# A nanobody against an SCP domain-containing protein from Rozella allomycis

Oily side chains, scattered charges and exposed loop backbone lie close together at this site on the SCP domain-containing protein of Rozella allomycis. A binder has to cover the nonpolar patches without stranding polar groups away from water. Here a 121-residue nanobody was edited against that surface, and each mutant was compared with the current lead, the best design up to that point. All structures and binding effects were computed, not measured.

Target sequence: MYRCIFLLFSAFVFDYCSATMSSADANKLLALTNQHRASIGLNALQLDGKLTAAAEGHSIAQAQTKTMSHNGLDSRIANCGFPGIVWAENVGMSENKPINVAEMHKGWLNSPKHRANIEKAGLTHVGFGLAANGNFLYYTEFFGGVASGSKYSGTKPQGRPSNSQRSSSTGRRSLSDQLAINRFKR

Starting nanobody: QVQLVESGGGLVQAGGSLRLSCAASGFTVSSYGIAWYRQAPGKEREWVAAILPRGGILRYADSVKGRFTISRDNAKNTVYLQMNSLKPEDTAVYYCNVAIDLGPYRQATYWGQGTQVTVSA

Predicted complex (target, then binder):
Amino acid sequence: MYRCIFLLFSAFVFDYCSATMSSADANKLLALTNQHRASIGLNALQLDGKLTAAAEGHSIAQAQTKTMSHNGLDSRIANCGFPGIVWAENVGMSENKPINVAEMHKGWLNSPKHRANIEKAGLTHVGFGLAANGNFLYYTEFFGGVASGSKYSGTKPQGRPSNSQRSSSTGRRSLSDQLAINRFKR
Amino acid sequence: QVQLVESGGGLVQAGGSLRLSCAASGFTVSSYGIAWYRQAPGKEREWVAAILPRGGILRYADSVKGRFTISRDNAKNTVYLQMNSLKPEDTAVYYCNVAIDLGPYRQATYWGQGTQVTVSA
């Protein structure tokens, strides 16, 4: 089967690994994140184009390798272009399910390490990513914090139309993750 | 008591070099990220560089990449900014900054008082 190997260099890879989170789903996930943060007295976050580009790239990498991980986190932090010293990342995967950001958010909140990232003080911005490979969906949320009193105008992510629904069936969502903040945790 | 003190600023000709120091007390620099910011007259404060505690992650604004180097001396609890190939547009007050976790939902941000860098044409 040439398609998966050749996909590193062809439009066929684009068909399997290039799905991005729609603007509607990103705004929904942002609203859920901010609703939770408000419930515990934390500031609301804003979407950011640089964090979104990094999160999208990571979701694609996970889909290409069929591996949920924080691989490359140090490089994402170093190279994403978002300023500052406060960072966190959550990843998630679902199998045989349609895209469902609310279910993924609930799963992250039910995991102590992922919840701690969502609840981190000092965050100001977030970017979301989503990619599919076959019946697997790979989600990324990548957080950053801009120091109070500093200039950051940022760029808002460009909205994208909703992708077609993935094949769905009764399935399971697996959440495994590493906490990534100023002090990296698994 | 958390404190940051910048030093090493001064007047330098374009093309010259300076090394700024950010001496920290009240916390260990290896345990937290430290950033350099700068503020030119009439401008908002802008980020310049950062060193994170993990893995020696070093980050730079595009305007200074290849010219500035951030480093840390844990024994002296000090972060440095080596500035080479200085340009007049690098003229600013330079500040260092830290964010300290005070608990699960609290973070305190500290700034130094700044050091002036002036680059003459």

Numbering runs sequentially along each chain and follows no antibody scheme. Every edited residue belongs to the nanobody.

## Leu52Asp

Leu52, in CDR2, rested against the target's Ile85. With aspartate there, the modelled interaction became much weaker, and no reliable pose emerged. A carboxylate gives up favorable hydration when pressed against hydrocarbon, which probably made it a poor neighbor for isoleucine. The starting design remained the current lead.

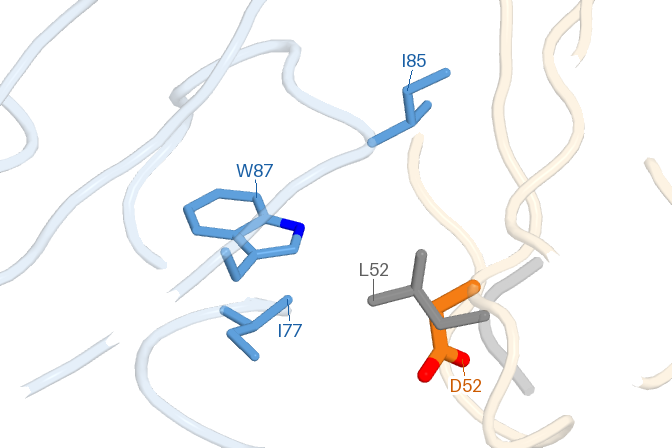
Leu52Asp near the target's Ile77, Ile85 and Trp87, with the old side chain in gray, the new one in orange and target residues in blue. The close-ups each come from a single predicted structure, whose polar contacts are dashed; some don't hold up in repeat predictions, and the text doesn't count them.

## Ala99Val

Ala99, in CDR3, only grazed the target's Ile85 and Val86. The predicted effect of valine was strongly negative, and the edit was dropped. The complex could not be modelled with confidence, but a branched side chain may have needed more room than the site offered.

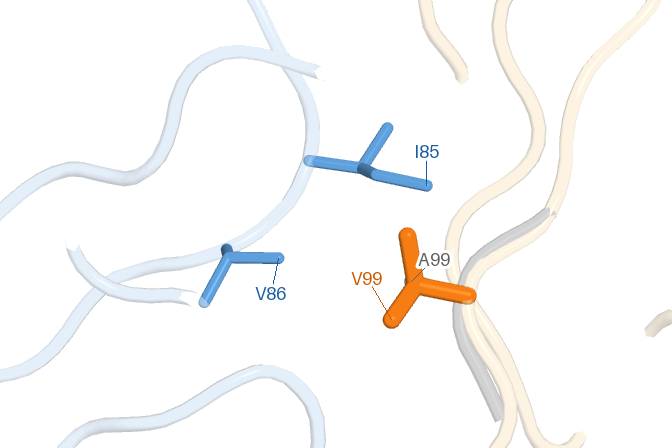
Ala99Val overlaid on the earlier pose, beside the target's Ile85 and Val86.

## Gly33Leu

Gly33, in CDR1, made slight contact with the target's Ile85. Leucine left the modelled interaction far weaker, with no dependable pose, and was not kept. It may have crowded the target or distorted a stretch of backbone that relied on glycine's flexibility.

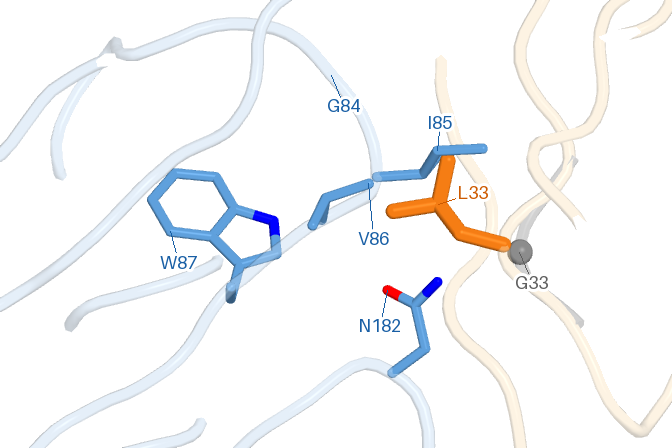
Gly33Leu overlaid on the earlier pose, with the target's Gly84 through Trp87.

## Arg59His and Asp101Tyr

Arg59, in CDR2, hydrogen-bonded to the target backbone at Ile77, Phe82 and Gly84, and lay against Ile77, Ala78 and Pro83. Asp101, in CDR3, formed a salt bridge with the target's Lys120. Together the edits had a large negative predicted effect, so the current lead stood. The pose was uncertain, and this mutant alone could not show which edit was responsible.

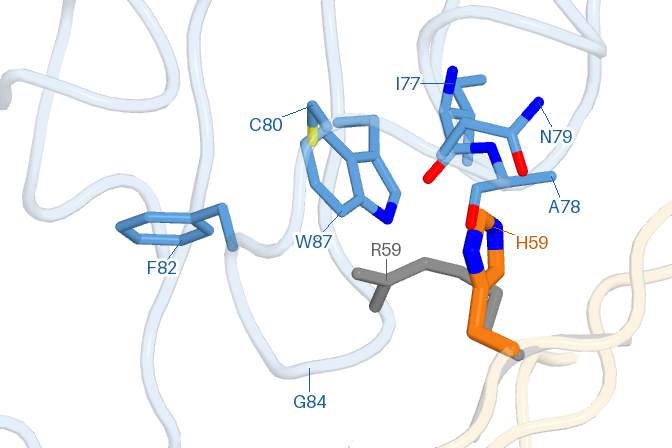
Arg59His overlaid on the earlier pose, near the target's Ile77, Ala78, Phe82 and Gly84.

## Asn97Arg

Asn97, at the base of CDR3, brushed the target's Ile85 and Ala147. The modelled interaction weakened sharply with arginine, and the mutant was set aside without a credible pose. A long, charged side chain was probably hard to accommodate between these nonpolar neighbors.

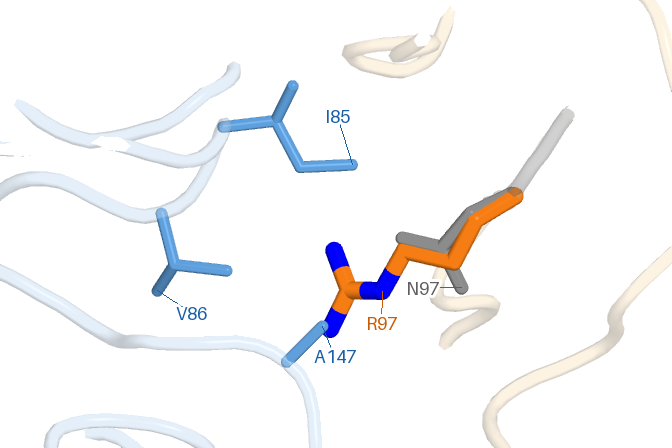
Asn97Arg overlaid on the earlier pose, with the target's Ile85, Val86 and Ala147.

## Asp101Tyr and Tyr105Arg

These CDR3 edits replaced Asp101, the partner of the target's Lys120, and Tyr105, which lay against the target's Ile40 and Glu119. The predicted effect was heavily negative, and neither was retained. No trustworthy complex was obtained. Arginine could in principle pair with Glu119, but any such benefit did not rescue the combination.

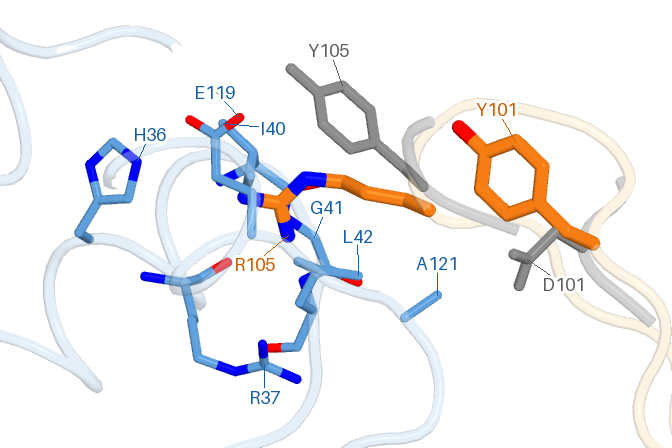
The Asp101Tyr and Tyr105Arg mutant overlaid on the earlier pose, near the target's Ile40, Leu42 and Glu119.

## Tyr105Asp

Here Tyr105, with its contacts to the target's Ile40 and Glu119, was edited alone. Aspartate made the modelled interaction much weaker and was discarded. The placement was unreliable, though the chemistry suggests two costs: Ile40 would lose its aromatic cover, and a negative charge would approach Glu119.

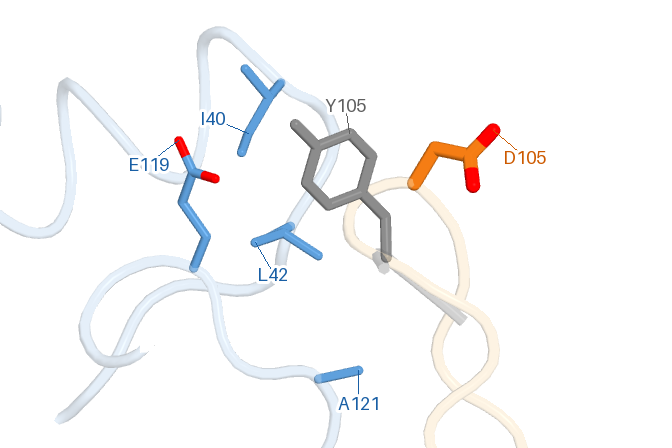
Tyr105Asp beside the target's Ile40, Leu42, Glu119 and Ala121.

## Ile34Val and Arg59His

Ile34, in CDR1, lightly touched the target's Ile85, while Arg59 bonded to the target backbone at Ile77, Phe82 and Gly84. The modelled interaction grew much stronger, and this mutant became the current lead.

Val34 kept the faint Ile85 contact. His59 retained the hydrogen bonds to Ile77 and Phe82 and the packing against Ile77 and Ala78, gave up Gly84 and Pro83, and reached the target's Trp87. A compact ring may have served this backbone with less flexibility to lose and less charge to bury, although the pair of edits left the credit unsettled.

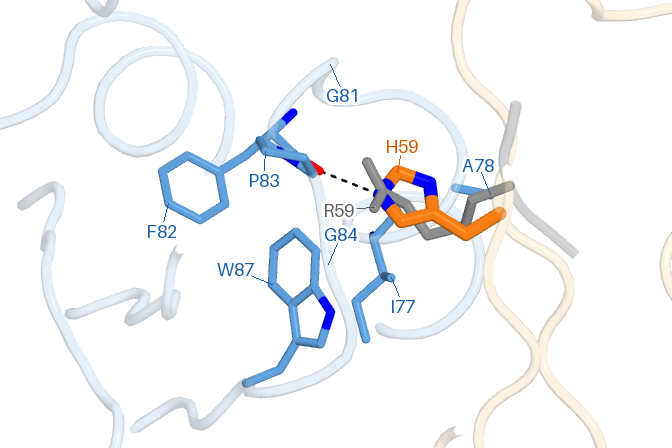
Arg59His among the target's Ile77, Ala78, Phe82 and Trp87.

## Ala50Ser and Leu52Phe

In the current lead, these CDR2 residues both skimmed the target's Gly84 and Ile85, and Leu52 also grazed Trp87. The predicted effect was plainly negative, so neither edit was carried forward.

Ser50 hydrogen-bonded to the backbone of Gly84, and Phe52 packed against the target's Ile77, Ile85 and Trp87. The pose shifted, and His59 gained a bond to the target backbone at Ala78. These added contacts did not explain the loss, though the shift may have worsened the overall fit.

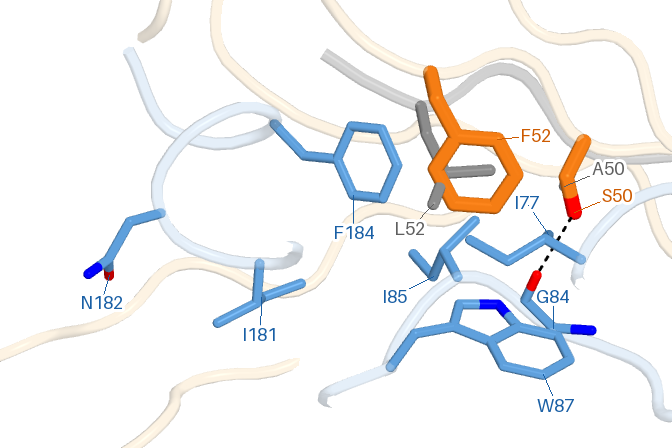
Ala50Ser and Leu52Phe with the target's Ile77, Gly84, Ile85 and Trp87.

## Arg54Tyr and Ile100Phe

Arg54, in CDR2, formed a salt bridge with the target's Asp74, whereas Ile100, in CDR3, had no consistent target contact. A far weaker modelled interaction followed, with no convincing pose, and both edits were dropped. Losing the charge pair or disturbing CDR3 with a bulky ring could each have contributed.

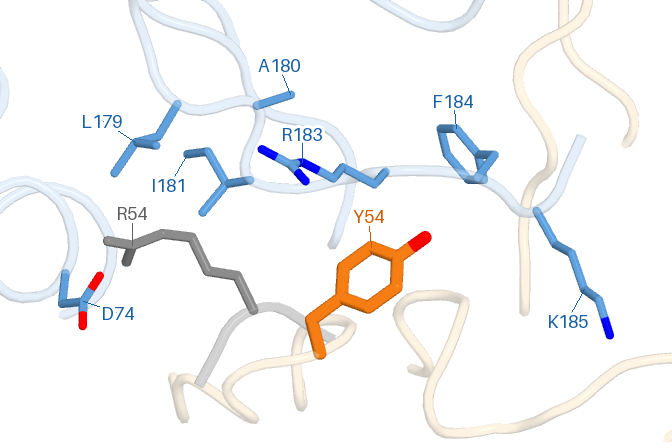
Arg54Tyr overlaid on the earlier pose, with the target's Asp74 and nearby C-terminal residues.

## Val34Ile

This edit restored the original residue at position 34, where valine just reached the target's Ile85. The predicted effect was essentially neutral, and the current lead kept Val34. Isoleucine made the same marginal contact.

Because this mutant was simply the starting design plus Arg59His, it pointed to histidine as the source of the earlier gain. It also implicated Asp101Tyr in the loss seen when that edit accompanied Arg59His.

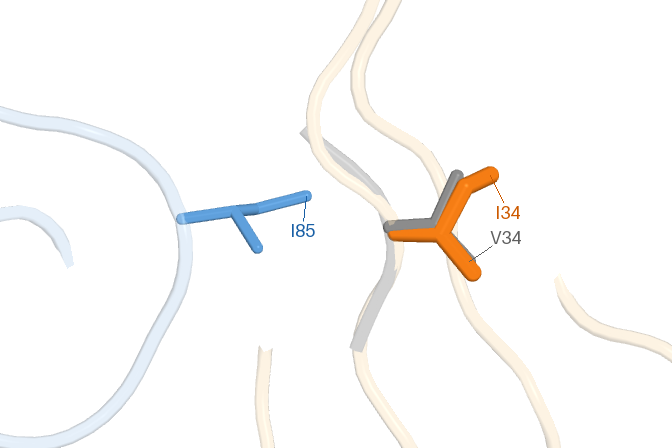
Val34Ile next to the target's Ile85.

## Thr109Glu

Thr109, in CDR3, had no lasting contact with the target. With glutamate, the modelled interaction became clearly stronger, and the mutant took over as the current lead. Glu109 packed against the target's Ala147 and Ser148 and hydrogen-bonded to both the backbone and the side chain of Ser148. Its length probably brought the carboxylate to donors that threonine could not reach.

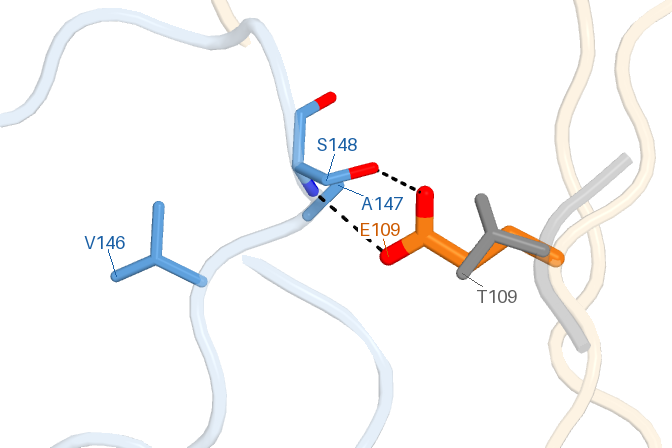
Thr109Glu beside the target's Val146, Ala147 and Ser148.

## Asp101Tyr and Tyr105Arg with His59 and Glu109

In the current lead, Asp101 only brushed the target's Lys120 and Arg186, while Tyr105 still covered the target's Ile40 and Glu119. The pair's predicted effect was strongly negative, and it was rejected for this background too, without a secure pose. Since Asp101 no longer held a steady salt bridge, tyrosine's bulk or the loss of the ring at 105 seemed likelier causes.

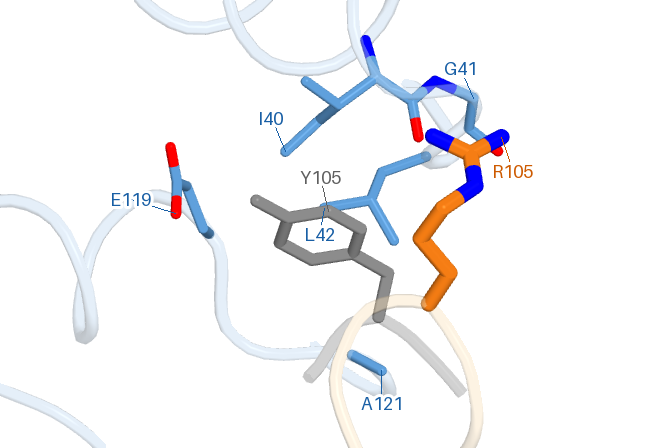
Tyr105Arg overlaid on the earlier pose, near the target's Ile40, Leu42 and Glu119.

## Asp101Tyr and Gln107Ser

Asp101 lay at the fringe of the target's Lys120 and Arg186. Gln107, also in CDR3, leaned on the target's Ala121 and hydrogen-bonded to its backbone. The modelled interaction was far weaker, leaving the current lead in place. No pose was dependable. Serine may have been too short to reach Ala121, but Asp101Tyr alone could have accounted for the result.

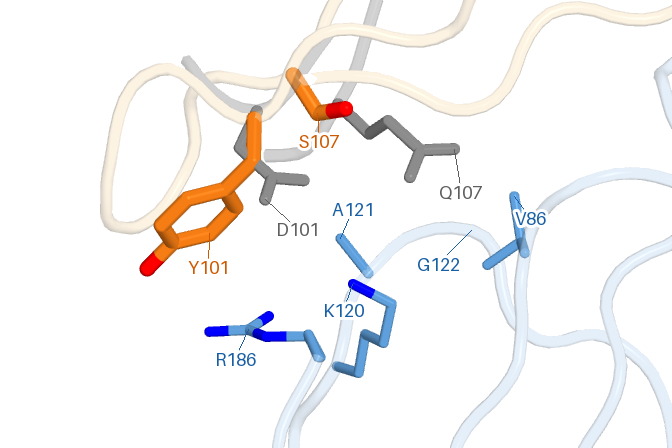
The Asp101Tyr and Gln107Ser mutant overlaid on the earlier pose, with the target's Lys120, Ala121 and Arg186.

## Ile57Val

Ile57, in CDR2, sat against the target's Asp74 and Ile77. Valine left the modelled interaction about the same and was not adopted. It kept the Asp74 contact but lost Ile77, and the salt bridge from the nanobody's Arg54 to Asp74 disappeared. Neither lost contact therefore appeared essential.

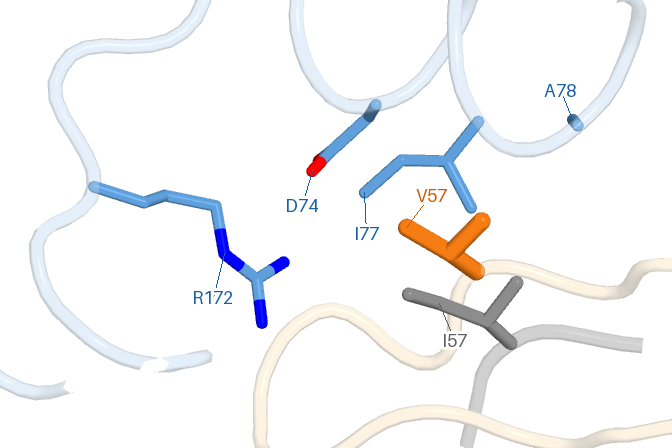
Ile57Val near the target's Asp74, Ile77 and Ala78.

## Arg54Glu and Asp101Tyr

Arg54 paired with the target's Asp74, and Asp101 made glancing contact with the target's Lys120 and Arg186. The predicted effect was severely negative, and the edits were not kept. The complex was too uncertain to interpret. Glutamate might have repelled Asp74, but Asp101Tyr obscured its contribution.

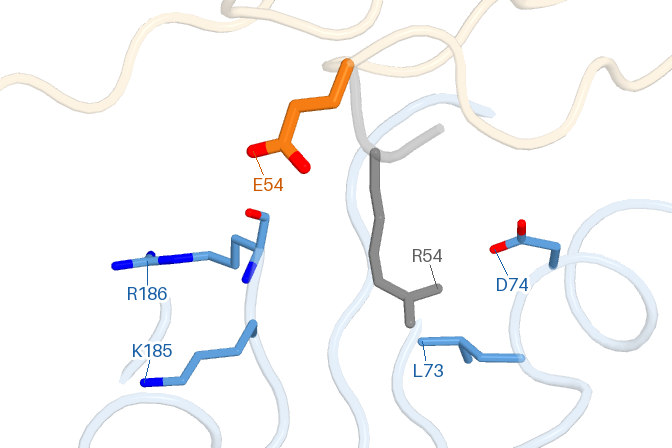
Arg54Glu overlaid on the earlier pose, with the target's Leu73, Asp74, Lys185 and Arg186.

## The resulting design

The best design overall carried Ile34Val, Arg59His and Thr109Glu. Its modelled interaction was much stronger than the starting nanobody's, and its interface was predicted with confidence.

Final nanobody: QVQLVESGGGLVQAGGSLRLSCAASGFTVSSYGVAWYRQAPGKEREWVAAILPRGGILHYADSVKGRFTISRDNAKNTVYLQMNSLKPEDTAVYYCNVAIDLGPYRQAEYWGQGTQVTVSA

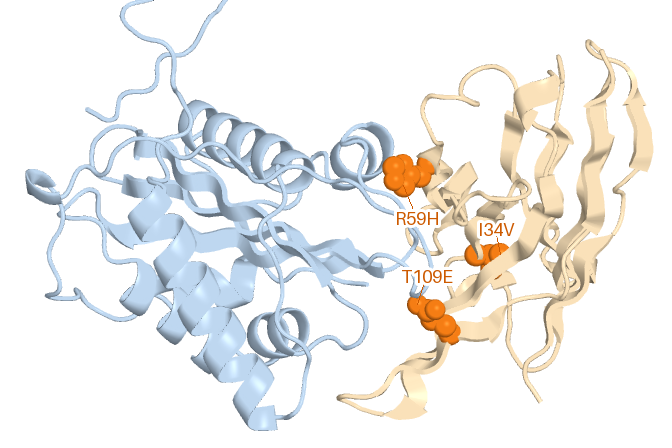
The whole final complex, with the target in pale blue, the nanobody in pale orange and side chains that differ from the start as orange spheres.

## What this target wants from a binder

The predictions favored side chains that met the target's backbone at a suitable reach: histidine at nanobody position 59 for the target's Ile77, Ala78 and Phe82, and glutamate at 109 for its Ser148. They also favored keeping Leu52 against the target's Ile77, Ile85 and Trp87, and Tyr105 against its Ile40 and Glu119.

Arg54 and Gln107 engaged the target's Asp74 and Ala121, but neither was edited alone. The nanobody's framework supplied further, untested contacts: Tyr37 and Trp111 at the target's Ala147, Trp47 at its Pro83, and Glu44 and the Arg45 backbone at its Lys151. Positions 34 and 57 accepted either valine or isoleucine.

The predictions disfavored aspartate at 52 or 105, tyrosine at 101, and the larger residues tried at 33, 97 and 99. Around the target's Ile85, a light contact was no sign of spare room, and the models favored keeping those nanobody side chains small.